Antibody edits against a copper chaperone

The target is a copper chaperone from Actinomycetota, possibly a single domain of it: MRERVLHLKGASDMALKNYTVEGMTCAHCVASVTEEVSEVNGVSAVDVTLESGNVAVSGEGFSDAEIQAAVEEAGYKIVAS

The starting antibody Fv, numbered sequentially along each chain, is: VH: QVQLVQSGAEVKKPGSSVKVSCKASGGSLNHSLVSWVRQAPGQGLEWMGWIFAVQDWINYAQKFQGRVIITADESSNTAYMELNSLKSEDTAVYYCAKFGKFKRRGGGSRSDHVIDIWGQGTMVTVSS VL: DIVLTQTPLSLPVSLGDQASISCRSSQSLLDHNGDNDLHWYLQKPGQSPKLLIYKASNRLSGVPDRFSGSGSGTDFTLKISRVEAEDLGVYFCSQDLHSPPLTFGAGTKLELK

Computed backbone of the complex, before any changes:
Amino acid sequence: MRERVLHLKGASDMALKNYTVEGMTCAHCVASVTEEVSEVNGVSAVDVTLESGNVAVSGEGFSDAEIQAAVEEAGYKIVAS
Amino acid sequence: QVQLVQSGAEVKKPGSSVKVSCKASGGSLNHSLVSWVRQAPGQGLEWMGWIFAVQDWINYAQKFQGRVIITADESSNTAYMELNSLKSEDTAVYYCAKFGKFKRRGGGSRSDHVIDIWGQGTMVTVSS
Amino acid sequence: DIVLTQTPLSLPVSLGDQASISCRSSQSLLDHNGDNDLHWYLQKPGQSPKLLIYKASNRLSGVPDRFSGSGSGTDFTLKISRVEAEDLGVYFCSQDLHSPPLTFGAGTKLELK
Repeated sequence: MRERVLHLKGASDMALKNYTVEGMTCAHCVASVTEEVSEVNGVSAVDVTLESGNVAVSGEGFSDAEIQAAVEEAGYKIVAS
Repeated sequence: QVQLVQSGAEVKKPGSSVKVSCKASGGSLNHSLVSWVRQAPGQGLEWMGWIFAVQDWINYAQKFQGRVIITADESSNTAYMELNSLKSEDTAVYYCAKFGKFKRRGGGSRSDHVIDIWGQGTMVTVSS
Repeated sequence: DIVLTQTPLSLPVSLGDQASISCRSSQSLLDHNGDNDLHWYLQKPGQSPKLLIYKASNRLSGVPDRFSGSGSGTDFTLKISRVEAEDLGVYFCSQDLHSPPLTFGAGTKLELK
């Protein structure tokens, strides 16, 4: 769990997915979303860009539905693209 | 259950520096926003800054800009606050603090994240 | 930066009195979800602050129901219907909507007459 080298071959489920999250207006908001998304099984990294509302999620074996549930747990919404 | 344990009290001379540690147990600080707040004797609470290590976010209150350095060490699960060029008015109790997580009665699945987990405080005395 | 102005700064009471503490914010604390991001803490001598009420009106588990919070936007009130000895100490409001920085009121000392 500690170390993952993203360029290693053989991990077919490795993913980087981007989500746009509505309603994050502050550093507190980013922290709440990051904490909840980080707790989803399979998530190894979360990178939030407050200006755009972008949440970049890296890992293996997480689903869009699980990320959506985590974002809603934090009190925010993923915007349909 | 997350607990924050801080380093012991310190007595410092003007012009020196202090580094206070804040070690977590029961959860990782790397994925937590950790704030540093101080309280001078008989006075209110004053936010100094925070670190959100996983996002490489570090913010300092303008008053402390240039004198405070906040860091975290993932391997030891410890956050640090260093205050340089100490003055007598820096005499205070220094706290680290992070979110607690709360659910409302009848509030559905949503959790609220509000600072509720505080270290025990570290008294720093700057004697002239 | 947001200024939180607490009144009164000192509130002398007898046990059993009702107490009312005001916190006024220089900007609205109403967030995107319709919540007011104003929180109340009690600090007793020699202790860390303890959260009592979050987002204006939500009492933490274990906080007695004699405590209630109300208000919206810029004006907030903490009430204690019947003050007990364990309620004595300094009460702070705080906000985390307009951060950084986090800001705190100056405190209200609830003390015996």

All structures and binding effects described here are computed predictions, not measurements.

If you try heavy-chain V54I in the first round, what outcome would you anticipate? Predicted binding improves. In CDR-H2, Val54 only grazes target Thr34, while Ile54 rests against Ser44 and Ala45 in a target strand. The extra carbon probably lets the side chain reach a surface that valine falls short of. This variant becomes the incumbent, the best design so far and the base for further edits.

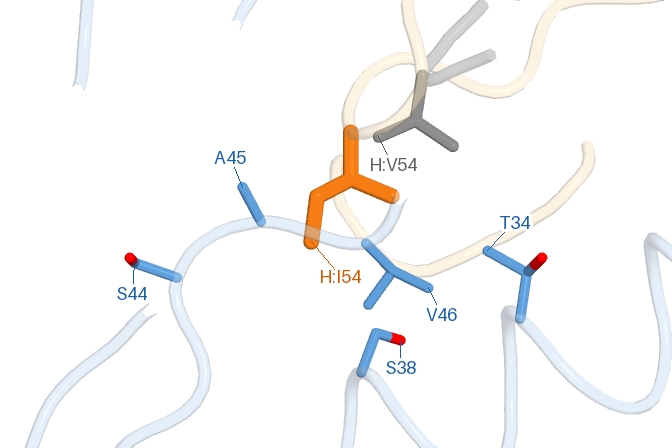
Heavy-chain V54I is shown near target Thr34, Ser44 and Ala45, with the old side chain gray, the new one orange and target residues blue. In every panel, a dashed line is a polar contact in that particular model; some don't hold up in repeat predictions, and the text doesn't count them.

Would you expect light-chain N33F + S99D to bind less well than the incumbent? No, better binding is expected. In CDR-L1, Phe33 lies against the target's Gly75 and Tyr76 loop, which Asn33 hardly reaches. In CDR-L3, Ser99 only brushes target Ala27 and His28, whereas Asp99 contacts Cys26 and Ala27 and hydrogen bonds to the Ala27 backbone. A ring suits the flat surface beside a glycine, and a carboxylate suits the start of a helix, but either edit could account for the gain. Both are carried forward.

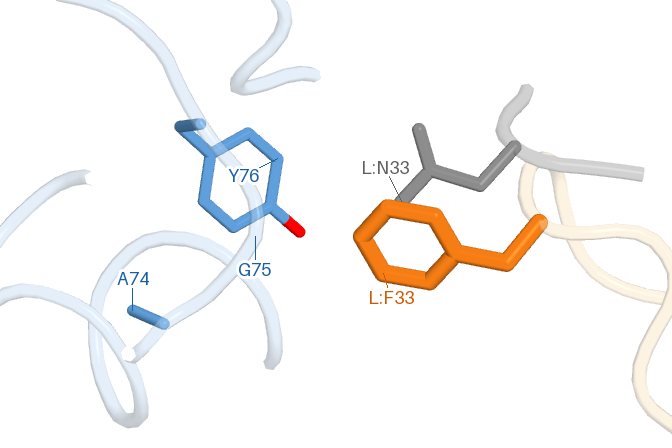
Light-chain N33F is shown beside target Ala74, Gly75 and Tyr76.

Does heavy-chain H113Y give better predicted affinity than the incumbent has? No, far poorer. His113 in CDR-H3 sits along a target helix, hydrogen bonding to Ser32 and Glu36 and, through its backbone, to His28. Tyr113 keeps the Glu36 bond and reaches Ala74, but loses the other two bonds and a contact with Glu35. The compact imidazole seems to fit a polar site that the longer tyrosine cannot. His113 stays.

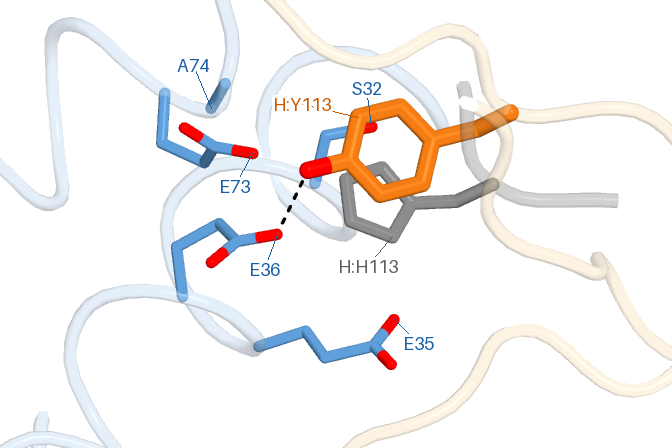
Heavy-chain H113Y is shown with target Ser32, Glu35, Glu36 and Ala74.

With heavy-chain H31S + light-chain F33Y, is the binder predicted to become less sticky toward the target? Yes, much less. Ser31 in CDR-H1 still touches target Ser38 but lacks the histidine side chain's hydrogen bond to its backbone. Tyr33 keeps the ring contacts and adds a bond to the target's Gly75 backbone, while neighboring light-chain His32 loses its bond to Tyr76. The cost cannot be assigned to either edit alone, and both are dropped.

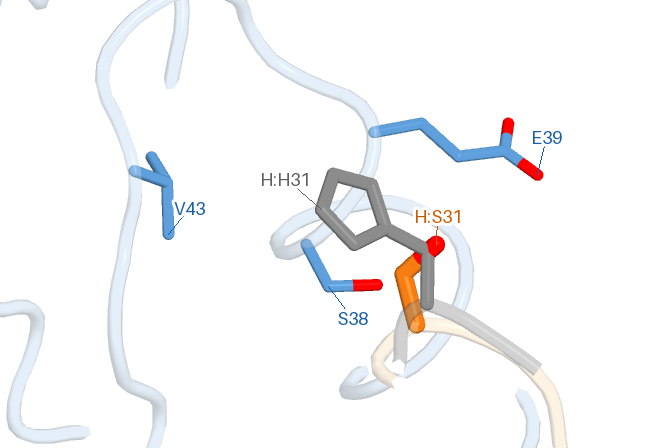
Heavy-chain H31S is shown near target Ser38, Glu39 and Val43.

Would heavy-chain K98N be a step backward? No, the prediction is more like standing still. Lys98 in CDR-H3 has only a marginal contact with target Glu35, and Asn98 makes no lasting contact. A charge so loosely engaged apparently contributes little. The incumbent stands.

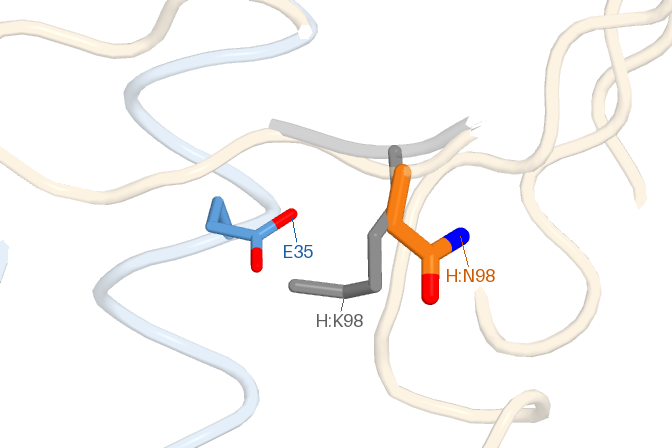
Heavy-chain K98N is shown with target Glu35.

What does heavy-chain F99E + light-chain F33W do to predicted binding? It impairs it severely. Phe99 in CDR-H3 covers target Ala31, whereas Glu99 hydrogen bonds to His28 and brings a negative charge close to Glu35. Trp33 retains the contacts with target Gly75 and Tyr76 and adds a bond to the Gly75 backbone. Charge repulsion and lost nonpolar contact are plausible causes, though the bulkier tryptophan may share the blame. Neither edit is kept.

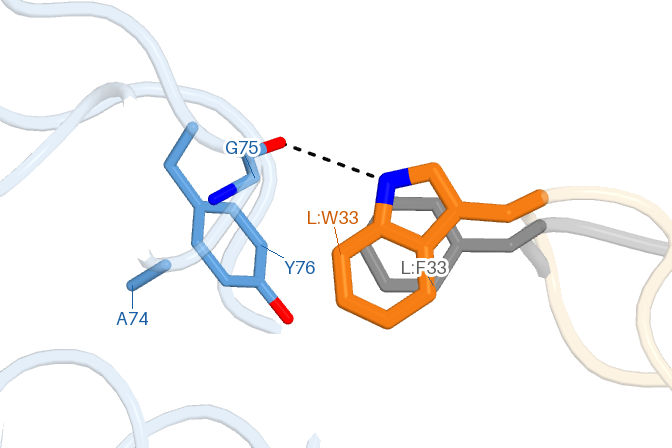
Light-chain F33W is shown beside target Ala74, Gly75 and Tyr76.

What would you anticipate from heavy-chain F52Q? An improvement in predicted binding. Phe52 in CDR-H2 leans on Ala31, Thr34 and Glu35 of the target helix. Gln52 keeps the Thr34 contact and hydrogen bonds to the Ala31 backbone, while heavy-chain Leu33 comes to rest on Ala31. A slim, polar side chain may suit this spot better than a ring, even though some contacts elsewhere are lost. Gln52 joins the incumbent.

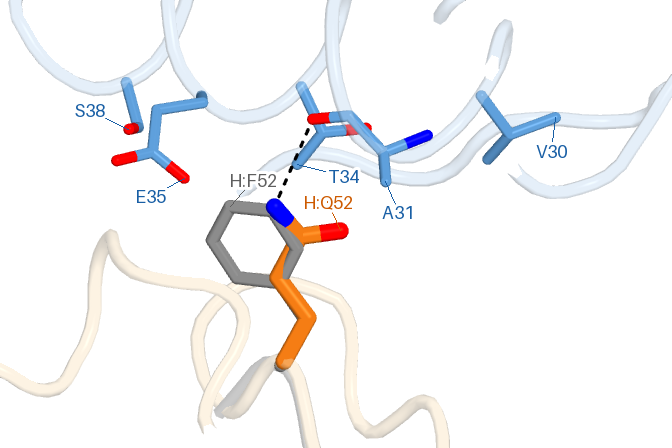
Heavy-chain F52Q is shown against target Ala31, Thr34 and Glu35.

Should light-chain H98W be expected to bind less well than the incumbent? No, comparable binding is expected. Both His98 and Trp98 in CDR-L3 touch target Cys26 and form backbone-to-backbone hydrogen bonds with Ala27 and His28. Those bonds need no particular side chain, which may explain the tolerance. His98 remains.

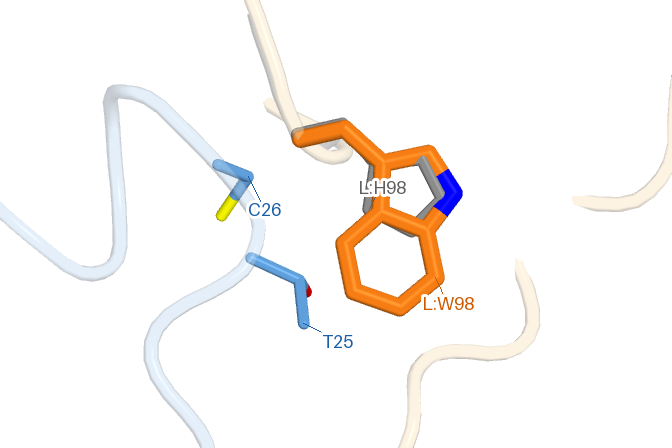
Light-chain H98W is shown next to target Thr25 and Cys26.

Does heavy-chain Q55R + light-chain P100H raise the predicted affinity? No, it lowers it. Arg55 in CDR-H2 preserves the glutamine's hydrogen bond to target Thr34 and adds contact with Val30. In CDR-L3, Pro100 just skims target Ala27, and His100 has no stable contact. Meanwhile heavy-chain Trp50 comes away from Ala27, and heavy-chain Trp57 from Val30 and Ala31. That lost nonpolar contact may explain the decline, but either edit could cause it. Both are discarded.

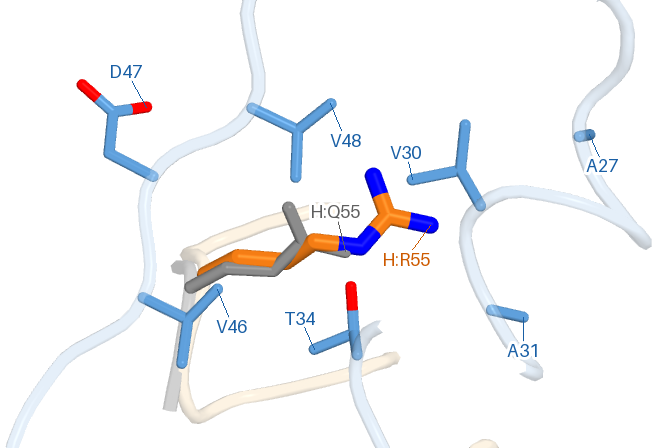
Heavy-chain Q55R is shown near target Val30, Ala31 and Thr34.

With heavy-chain Q52Y, does the modelled binder become less sticky? Yes, far less. Gln52 bonds to the target's Ala31 backbone and touches Thr34, but the tyrosine variant cannot be placed reliably on the target, so its contacts are unknown. Since phenylalanine was accommodated here, the added hydroxyl may crowd the helix, though that is only a guess. Gln52 is retained.

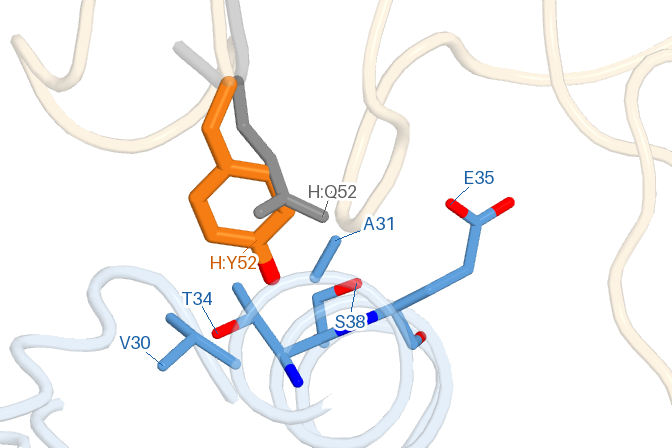
Heavy-chain Q52Y is laid onto the earlier design's pose, near target Ala31, Thr34 and Glu35.

Would heavy-chain I54S be a step backward? Yes, predicted binding worsens. In the incumbent, Ile54 nestles against target Ser38, Ser44, Ala45 and Val46 and shares a backbone hydrogen bond with Val46. Ser54 only grazes Ala45 and Val46, and heavy-chain Gln52 loses its bond to Ala31. Together with the valine result, this suggests that the site needs enough nonpolar bulk to span the helix and strand. Ile54 stays.

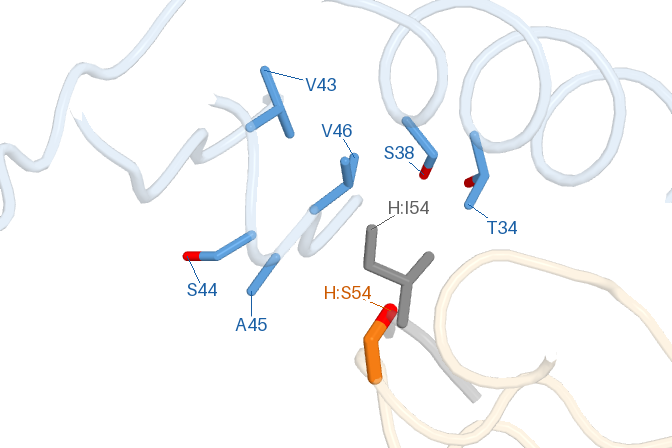
Heavy-chain I54S is shown with target Ser38, Ser44, Ala45 and Val46.

What does heavy-chain K101R do to binding? It leaves the prediction essentially unchanged. Lys101 in CDR-H3 forms salt bridges with target Glu36 and Glu39, while Arg101 pairs with Glu36 and Glu73. This acidic cluster seems to offer partners to either positive side chain. The incumbent keeps lysine.

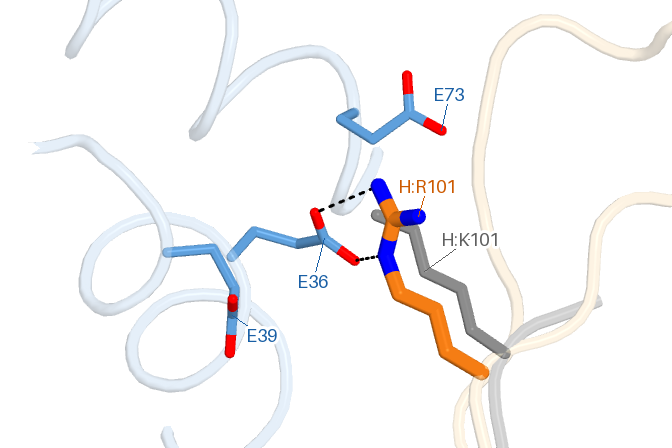
Heavy-chain K101R is shown among target Glu36, Glu39 and Glu73.

If you try heavy-chain R110K, what would you anticipate? Essentially no change in predicted binding. Both Arg110 and Lys110 in CDR-H3 lie against target Gly75 without forming a salt bridge, so the long side chain may matter more than the shape of its tip. The edit is not adopted.

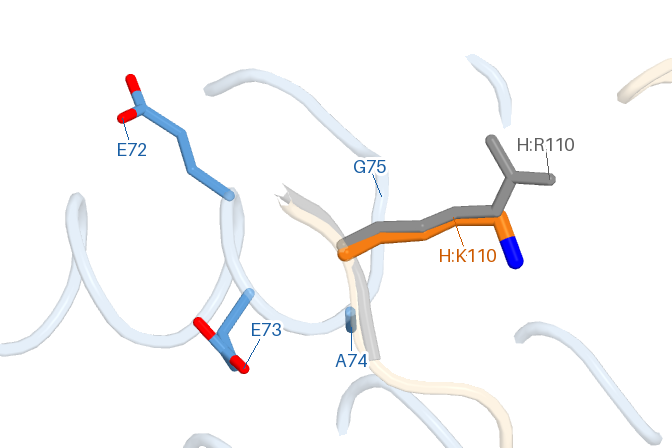
Heavy-chain R110K is shown near target Glu72, Glu73 and Gly75.

Would you expect heavy-chain W57F to bind less well than the incumbent? No, similar binding is expected. Trp57 in CDR-H2 covers target Ala27, Val30 and Ala31, and Phe57 still covers the first two. Some neighboring contacts are lost and others gained, but the smaller ring appears sufficient for this nonpolar patch. Trp57 remains.

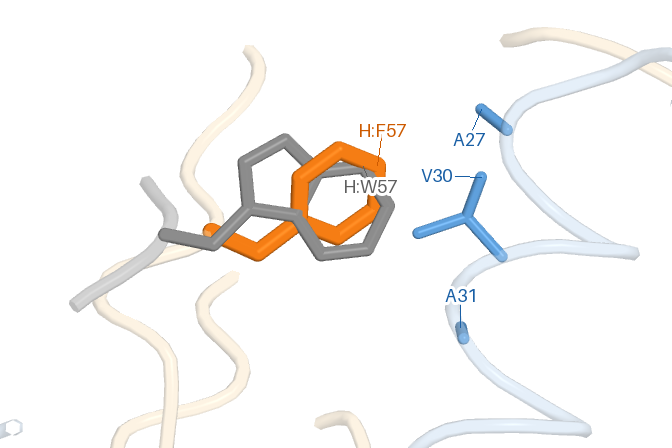
Heavy-chain W57F is shown against target Ala27, Val30 and Ala31.

Does heavy-chain Q52L + S111R give better predicted affinity? No, poorer. Leu52 touches target Thr34 but cannot make the glutamine's hydrogen bond to Ala31. In CDR-H3, Arg111 keeps the backbone bond to target Glu73 and trades the serine's side-chain bond for salt bridges with Glu36, Glu39 and Glu73. Heavy-chain Ile54 and Phe99 also lose contacts. The new salt bridges do not bring a net gain, although neither edit can be judged separately. Both are dropped.

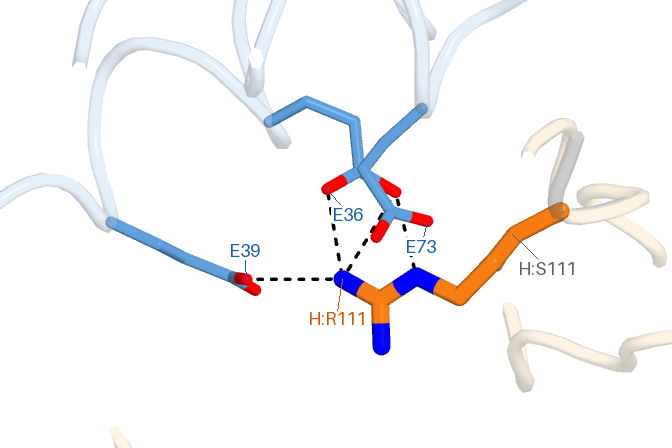
Heavy-chain S111R is shown among target Glu36, Glu39 and Glu73.

With light-chain H98Y, is the binder predicted to become less sticky? No, about equally sticky. Like histidine and tryptophan, Tyr98 touches target Cys26 and maintains the backbone bonds to Ala27 and His28. All three rings seem to serve equally, and the incumbent is unchanged.

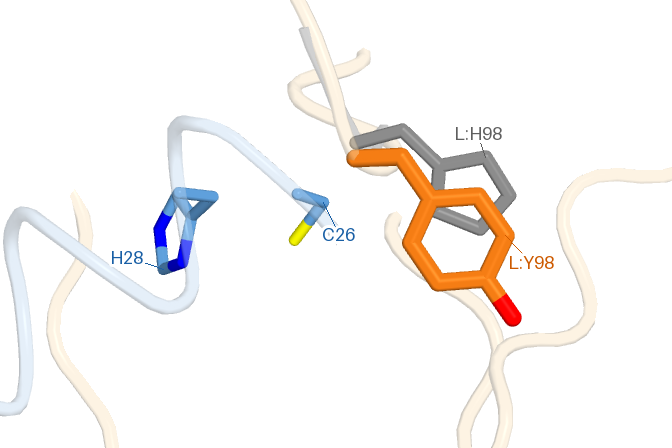
Light-chain H98Y is shown next to target Cys26 and His28.

Would heavy-chain S111T be a step backward? No, predicted binding holds level. Thr111 reproduces the serine's backbone and side-chain hydrogen bonds with target Glu73. The hydroxyl is preserved, and the added methyl seems to make little difference. Ser111 stays.

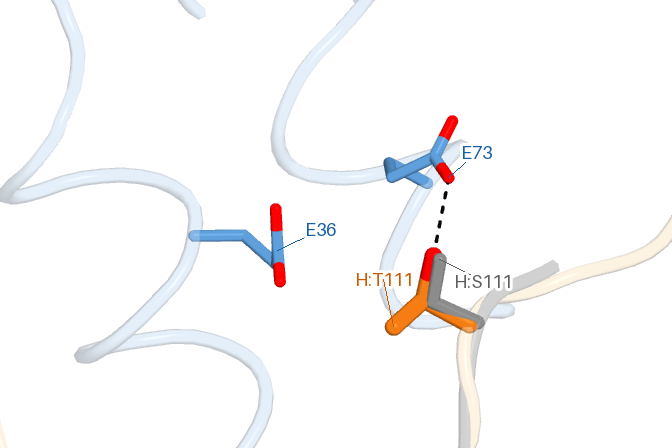
Heavy-chain S111T is shown with target Glu36 and Glu73.

What does heavy-chain L33Y do to predicted binding? It impairs it. Leu33 in CDR-H1 rests on target Ala31, while Tyr33 also reaches Thr34 and makes a backbone hydrogen bond with Glu35. However, heavy-chain Gln52 loses its bond to Ala31, and heavy-chain Ile54 lifts away from Ser38 and Ser44. The larger ring probably gains contacts at its neighbors' expense. Leu33 is kept.

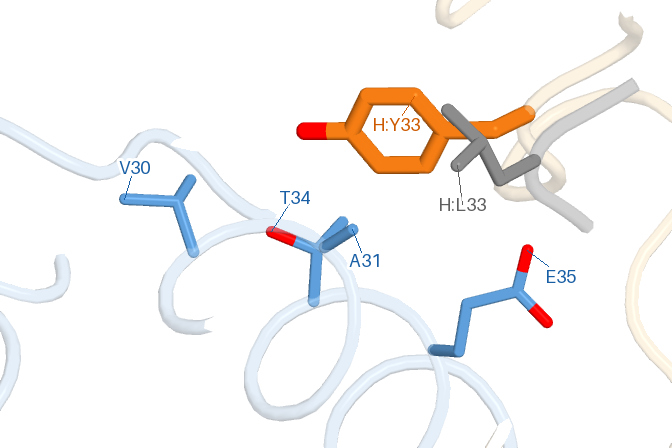
Heavy-chain L33Y is shown against target Ala31, Thr34 and Glu35.

The best design overall carries heavy-chain F52Q + V54I and light-chain N33F + S99D. Its interface is modelled with confidence, and it is predicted to bind far better than the starting design.

Its sequence is: VH: QVQLVQSGAEVKKPGSSVKVSCKASGGSLNHSLVSWVRQAPGQGLEWMGWIQAIQDWINYAQKFQGRVIITADESSNTAYMELNSLKSEDTAVYYCAKFGKFKRRGGGSRSDHVIDIWGQGTMVTVSS VL: DIVLTQTPLSLPVSLGDQASISCRSSQSLLDHFGDNDLHWYLQKPGQSPKLLIYKASNRLSGVPDRFSGSGSGTDFTLKISRVEAEDLGVYFCSQDLHDPPLTFGAGTKLELK

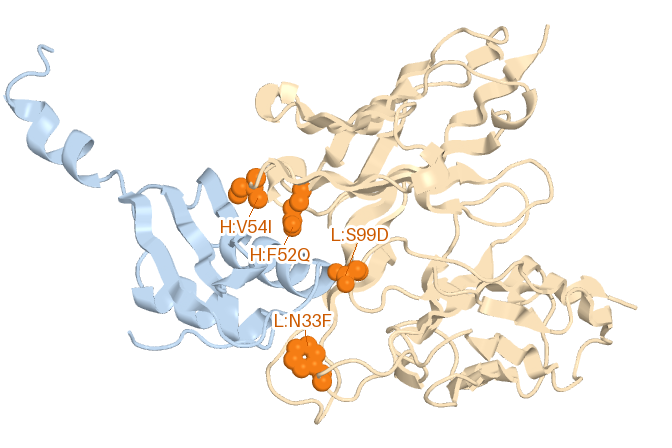
The whole final complex is shown with the target pale blue, the binder pale orange and side chains that differ from the start as orange spheres.

What does this target want from a binder? The predictions favor a close fit along its helix from Ala27 to Glu39. On the heavy chain, that means glutamine at 52 to bond with the target's Ala31 backbone, isoleucine at 54 to reach the adjoining strand, and histidine at 113 to engage Ser32 and Glu36. Heavy-chain Leu33, Trp50, Phe99 and either tryptophan or phenylalanine at 57 supply nonpolar cover around target Ala27 to Ala31. The target's glutamates are met by lysine or arginine at heavy-chain 101, Lys103, and serine or threonine at 111.

On the light chain, the predictions favor Phe33 against target Gly75 and Tyr76 together with Asp99 at the start of the helix, a pair supported only jointly. Light-chain 98 accepts any of the rings tried, with its backbone bonds intact.

The predictions argue against tyrosine at heavy-chain 33, 52 or 113 and against shrinking heavy-chain 54. With less certainty, since these edits came in pairs, they also discourage a negative charge near target Glu35 and replacing heavy-chain His31. New hydrogen bonds or salt bridges are no guarantee of better predicted binding when established contacts give way around them.